A tyrosine stands out from one helix of the target, an AraC family transcriptional regulator from Clostridiaceae, and two helices of a 64-residue minibinder meet around it. All structures and changes in binding described here are computed, not measured in a laboratory.

The target sequence: MLKTARKMNQAINQERDMTTRQVIQQAKQYIMDNYQNPDLSVEMICRHLHMSPAYFSTMFKKETGQAYIAYLTEIRLNKAVELLNKTDDKTYVIASKVGYQEQNYFSYVFKKKFGVSPTKFRGAR

The starting binder, which is the first incumbent, or best design so far: QKEEARRKFLEAMEAAKENPENYPAFLEAFIELMEVTDPLAAFEIHDEFNRMRRYVREKLRRNQ

The binder's Arg54, on its third helix, forms a salt bridge with the target's Asp39. Can the R54L variant out-bind the incumbent?

No, it is predicted to fall far short, and no reliable bound arrangement emerges. Leucine cannot pair with a carboxylate, so the missing salt bridge is the likely cause.

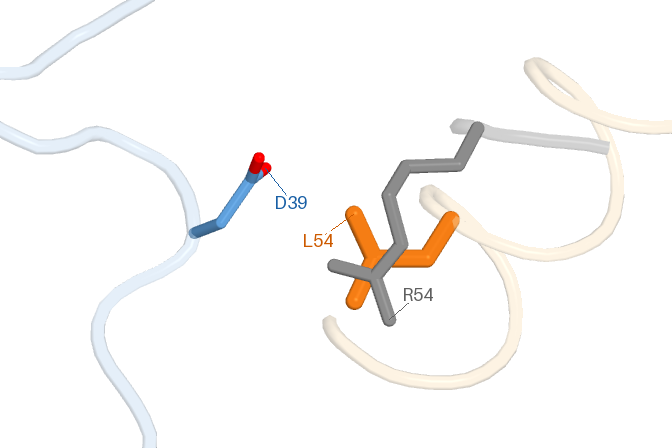
R54L beside the target's Asp39, with the old side chain gray, the new one orange and the target blue. Only one of the repeated predictions is pictured each time, with dashes for its possible hydrogen bonds; the text goes by what most predictions agree on, which may be fewer bonds.

Leu27, on the binder's second helix, rests against the target's Glu102. Should L27Y be considered a downgrade?

Yes, a large predicted downgrade. The variant's placement is uncertain, but a tyrosine ring may be too bulky for the space that leucine fills.

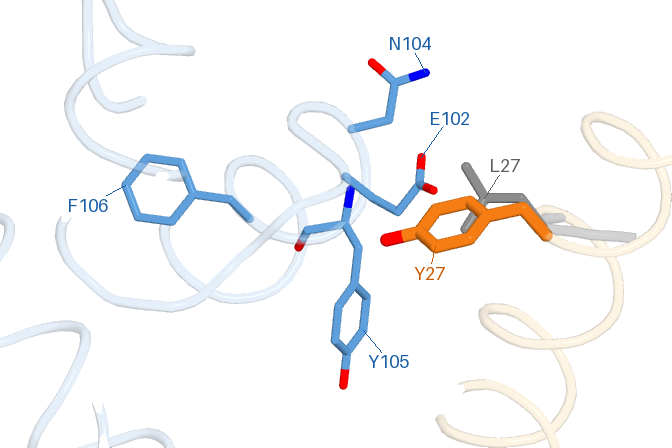
L27Y laid onto the incumbent's pose, with the target's Glu102, Asn104, Tyr105 and Phe106.

The binder's Arg53, on the third helix, pairs with the target's Asp39 and lies against its Gln101, with a hydrogen bond there too. Should I expect R53Q to leave binding intact, or change it?

Expect a change, much for the worse, with no dependable pose. Glutamine can still form hydrogen bonds, which suggests that arginine's charge or reach is what matters.

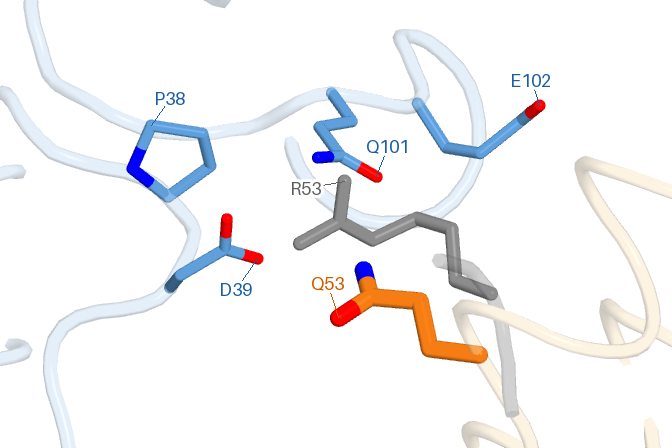
R53Q with the target's Pro38, Asp39, Gln101 and Glu102.

Phe30, on the binder's second helix, leans on the target's Tyr105. Were the binder to carry F30Y, how would it fare?

Worse than the incumbent, by prediction, and its position on the target becomes unclear. The edit adds only a hydroxyl, which may be costly to bury without a partner.

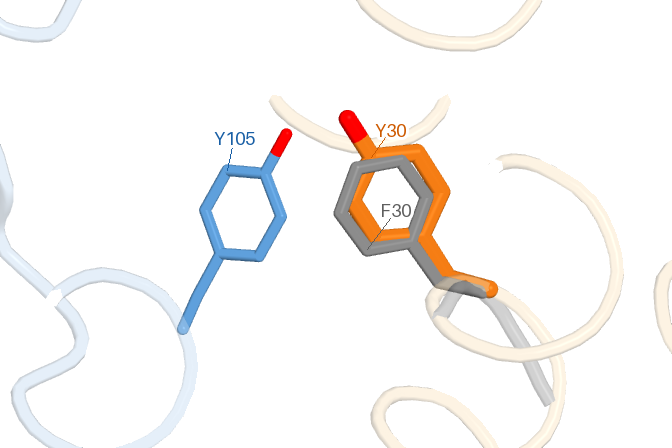
F30Y laid onto the incumbent's pose, beside the target's Tyr105.

The binder's Leu40, early in the third helix, touches the target's Lys61 and makes a backbone hydrogen bond to its Ser57. What is the net effect of L40N on binding?

Essentially none is predicted, so the incumbent stays. Asn40 keeps the backbone bond but loses the lysine contact, and a hydrogen bond between binder Glu35 and target Tyr108 also disappears. A hydrophobic side chain seems dispensable here.

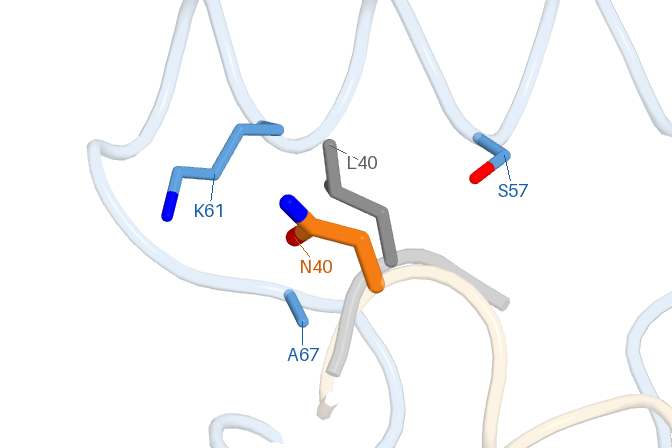
L40N with the target's Ser57, Lys61 and Ala67.

This step puts alanine in place of the binder's Arg54, the salt-bridge partner of target Asp39. Is the R54A variant a stronger binder?

No, it is predicted to be far weaker, and it cannot be placed with confidence. Since small alanine fares badly just as leucine does, the loss of arginine is a likelier explanation than crowding.

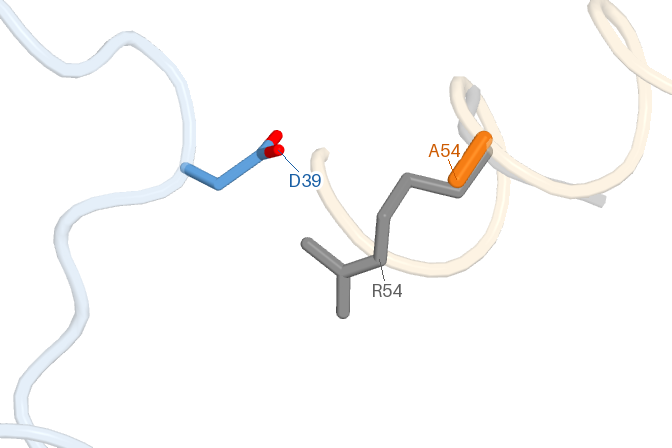
R54A laid onto the incumbent's pose, beside the target's Asp39.

L40G removes the side chain of binder Leu40, the residue that meets the target's Ser57 and Lys61. Can this variant out-bind the incumbent?

No, its predicted binding falls far short, with no settled pose. Asparagine is tolerated here without touching the lysine, so the trouble is probably glycine's flexibility, which can loosen the helix whose backbone bonds to the target.

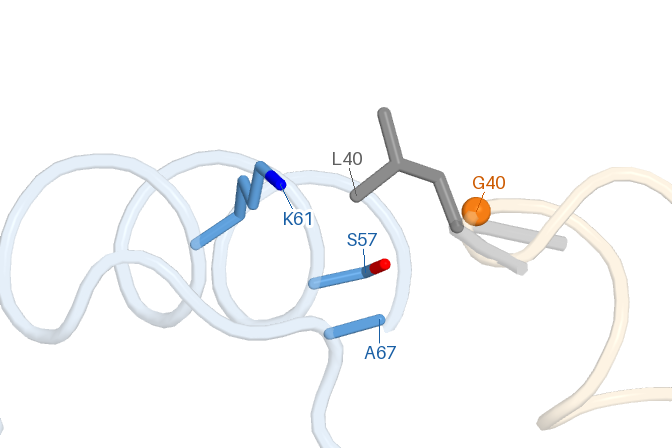
L40G laid onto the incumbent's pose, with the target's Ser57, Lys61 and Ala67.

Asp47, midway along the binder's third helix, sits against the target's Ser41. Does D47N count as a downgrade from the incumbent?

Yes, a severe one in the prediction, leaving no trustworthy contacts to inspect. Asparagine has nearly the same shape, so the carboxylate appears important, though the serine contact alone does not explain so large a loss.

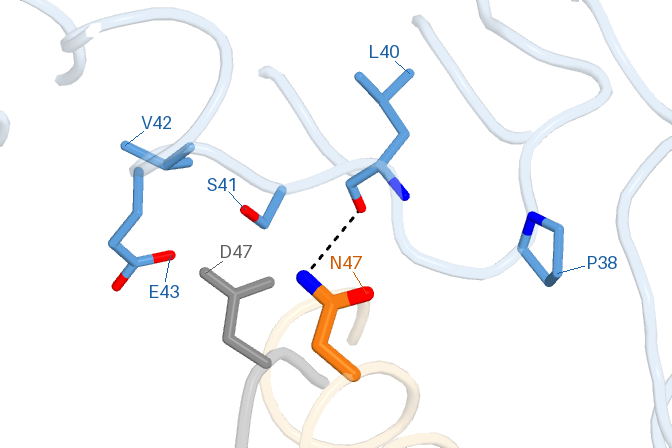
D47N with the target's Pro38, Leu40, Ser41, Val42 and Glu43.

R53N shortens and neutralizes the binder's Arg53, which reaches the target's Asp39 and Gln101. Should I expect binding to stay intact, or change?

Expect it to change for the worse, again without a reliable pose. Like glutamine, asparagine presumably lacks the charge and length needed here. The contacts do not show why it costs less than glutamine.

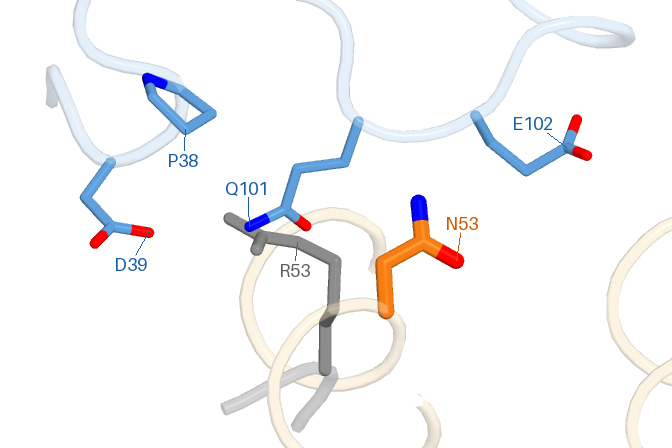
R53N with the target's Pro38, Asp39, Gln101 and Glu102.

Glu35, on the binder's second helix, lies against the target's Tyr108 and hydrogen-bonds to it. Were the binder to carry E35A, how would it compare?

It is predicted to bind better, and E35A is carried forward. Ala35 only grazes the tyrosine, so direct contacts do not explain the gain. Alanine may steady the helix or spare the cost of partly burying a charge.

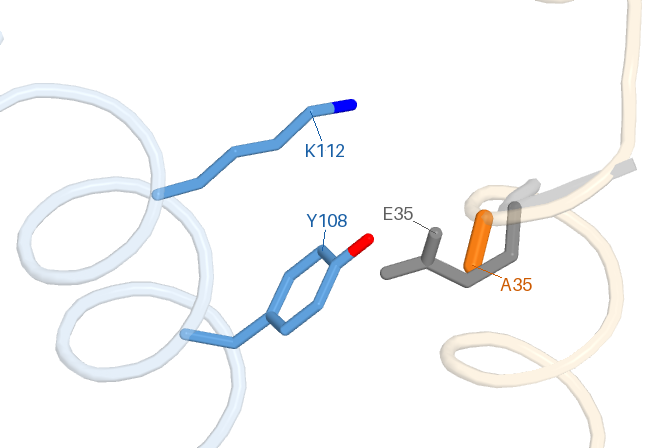
E35A with the target's Tyr108 and Lys112.

His46, on the binder's third helix, touches both Ile69 and Tyr105 of the target. What is the net effect of adding H46I to the new incumbent?

A large net loss in predicted binding. Ile46 keeps target Ile69 but lets go of Tyr105. Binder Leu40 also loses its backbone bond to target Ser57, and binder Phe43 comes away from target Pro53 and Ser57. Replacing a flat ring with a branched side chain seems to change how this stretch of helix is seated.

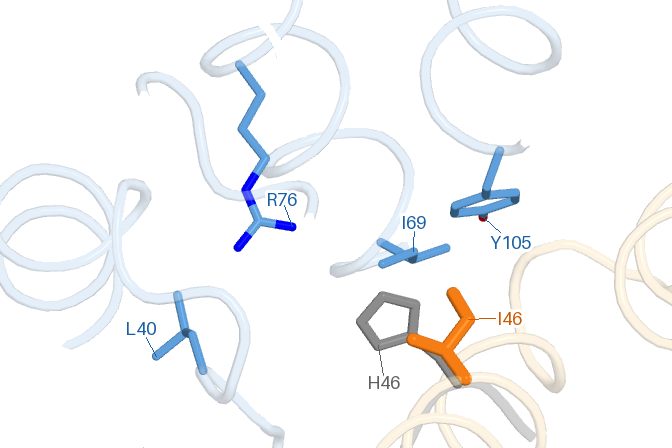
H46I with the target's Leu40, Ile69, Arg76 and Tyr105.

Pro39, at the start of the binder's third helix, only brushes the target's Ala67 and Ile69. Is the P39K variant a stronger binder?

No, it is computed to be much weaker, with no well-defined place on the target. Such light contacts do not account for the loss. Proline may fix the start of the helix, where a positive charge is also generally unfavorable.

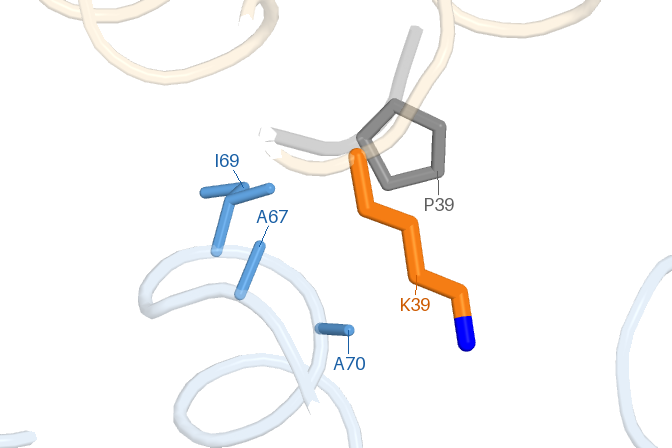
P39K with the target's Ala67, Ile69 and Ala70.

Phe43, on the binder's third helix, nestles among the target's Val42, Pro53, Ser57 and Tyr68. Can the F43W variant out-bind the incumbent?

Yes, it is predicted to, and F43W joins E35A. Trp43 gives up target Tyr68, keeps the other neighbors and adds a hydrogen bond to target Ser57. Elsewhere, binder Ala35 settles onto target Tyr108 and binder Asp47 bonds to the backbone of target Glu43, while binder Arg53 stops resting on target Glu102. Tryptophan, a broad ring with a hydrogen-bond donor, plausibly suits a nonpolar patch edged by serine.

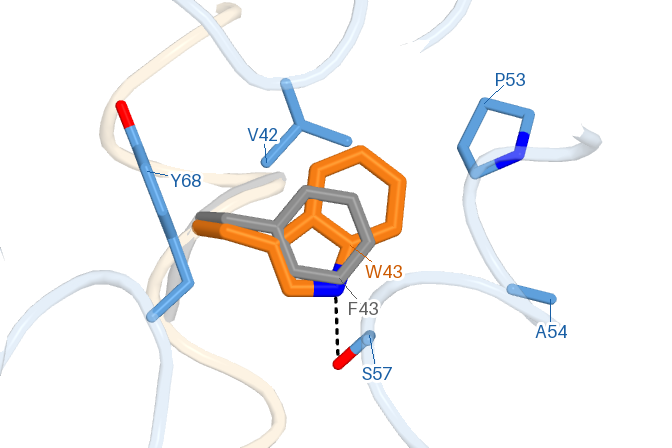
F43W with the target's Val42, Pro53, Ala54, Ser57 and Tyr68.

The binder's Trp43 now covers the target's Val42 and Pro53 and bonds to its Ser57. Should W43R be considered a downgrade?

Yes, a steep predicted downgrade, and the pose is in doubt. Arginine can donate hydrogen bonds too, but this patch probably needs the aromatic surface that phenylalanine and tryptophan share.

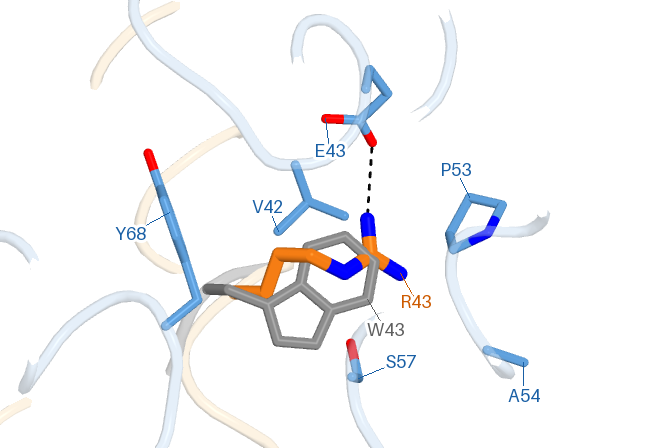
W43R with the target's Val42, Glu43, Pro53, Ala54, Ser57 and Tyr68.

The binder's Leu40 still touches target Lys61 and makes its backbone bond to target Ser57. Should I expect L40D to leave binding intact, or change it?

Expect it to stay about intact, so the incumbent keeps leucine. Asp40 retains both contacts and adds a salt bridge to the lysine. That attraction may only repay the cost of drawing the charges away from water.

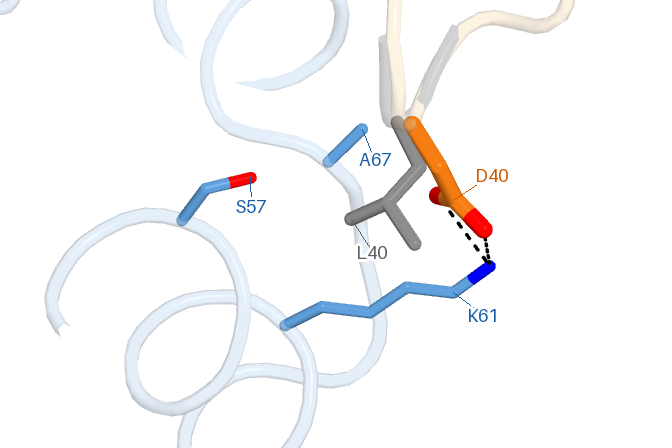
L40D with the target's Ser57, Lys61 and Ala67.

Asn50, on the binder's third helix, scarcely reaches the target's Pro38 and Leu40. Were the binder to carry N50L, how would it fare?

Far better than the incumbent, by prediction, and N50L is kept. Leu50 lies against target Ser41. The gain comes even though binder Asp47 now sits near the like charge of target Glu43, and binder Arg54 no longer presses on target Asp39. Leucine probably fills a loose spot in the interface, and it also favors a helix more than asparagine does.

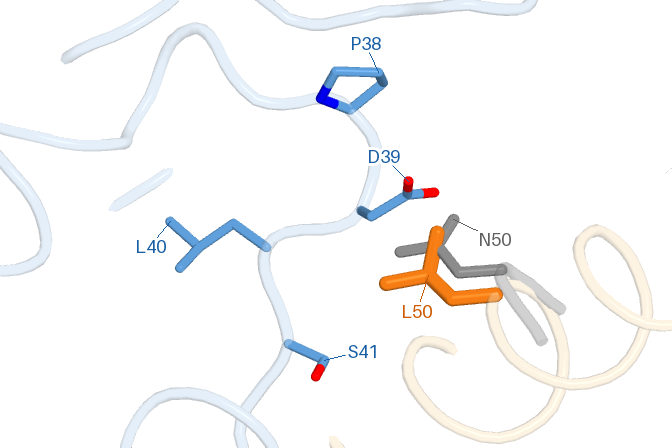
N50L with the target's Pro38, Asp39, Leu40 and Ser41.

Glu44, on the binder's third helix, has no consistent contact with the target. What is the net effect of reversing its charge with E44R?

No appreciable effect is predicted, and the edit is not kept. Arg44 just skims target Ala54, and binder Asp47 is no longer close to the charge of target Glu43. The position seems too peripheral for its own charge to matter much.

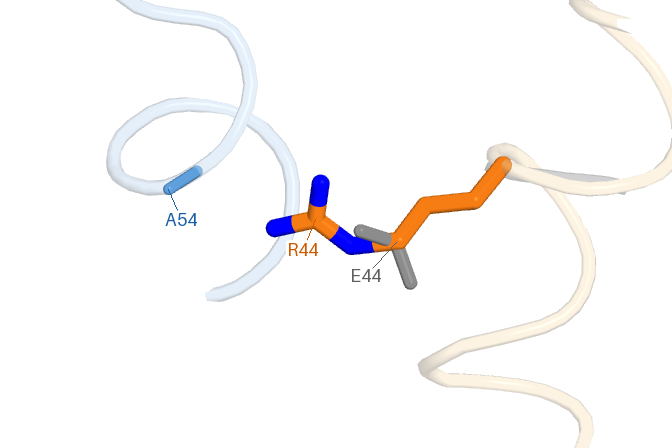
E44R beside the target's Ala54.

Which design comes out best overall?

It is E35A/F43W/N50L, which has a confidently modelled interface and is predicted to bind far better than the starting design.

Its sequence: QKEEARRKFLEAMEAAKENPENYPAFLEAFIELMAVTDPLAAWEIHDEFLRMRRYVREKLRRNQ

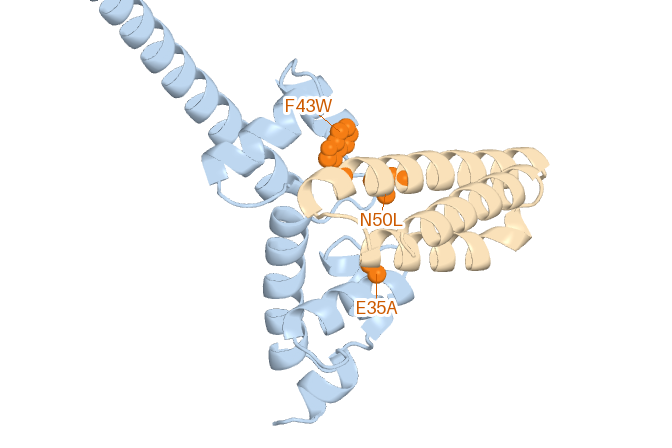
The whole final complex, with the target pale blue, the binder pale orange and the side chains that differ from the start as orange spheres.

What does this target want from a binder?

The predictions favor an interface carried mainly by the binder's third helix: tryptophan at 43 against target Val42, Pro53 and Ser57, histidine at 46 spanning target Ile69 and Tyr105, and leucine at 50 on target Ser41. They also favor aspartate at binder position 47, which in the final design hydrogen-bonds to the backbone of target Val42 and Glu43.

Positive charge is favored near the target's Asp39. Binder Arg53 and Arg54 both resist replacement in the starting design, although the final salt bridges to that aspartate come from binder Arg53 and Arg57. Binder Arg53 also pairs with target Glu102, and binder Arg51 with target Glu43.

On the binder's second helix, the predictions favor leucine at 27 by target Glu102, phenylalanine at 30 on target Tyr105 and a small alanine at 35 by target Tyr108. Binder Tyr23 and Ile31 share this face but are untested.

Binder position 40 tolerates asparagine or aspartate, and 44 takes either charge. The predictions argue against tyrosine at binder positions 27 and 30, lysine at 39, glycine at 40, arginine at 43, isoleucine at 46, and removing the charge at 47, 53 or 54.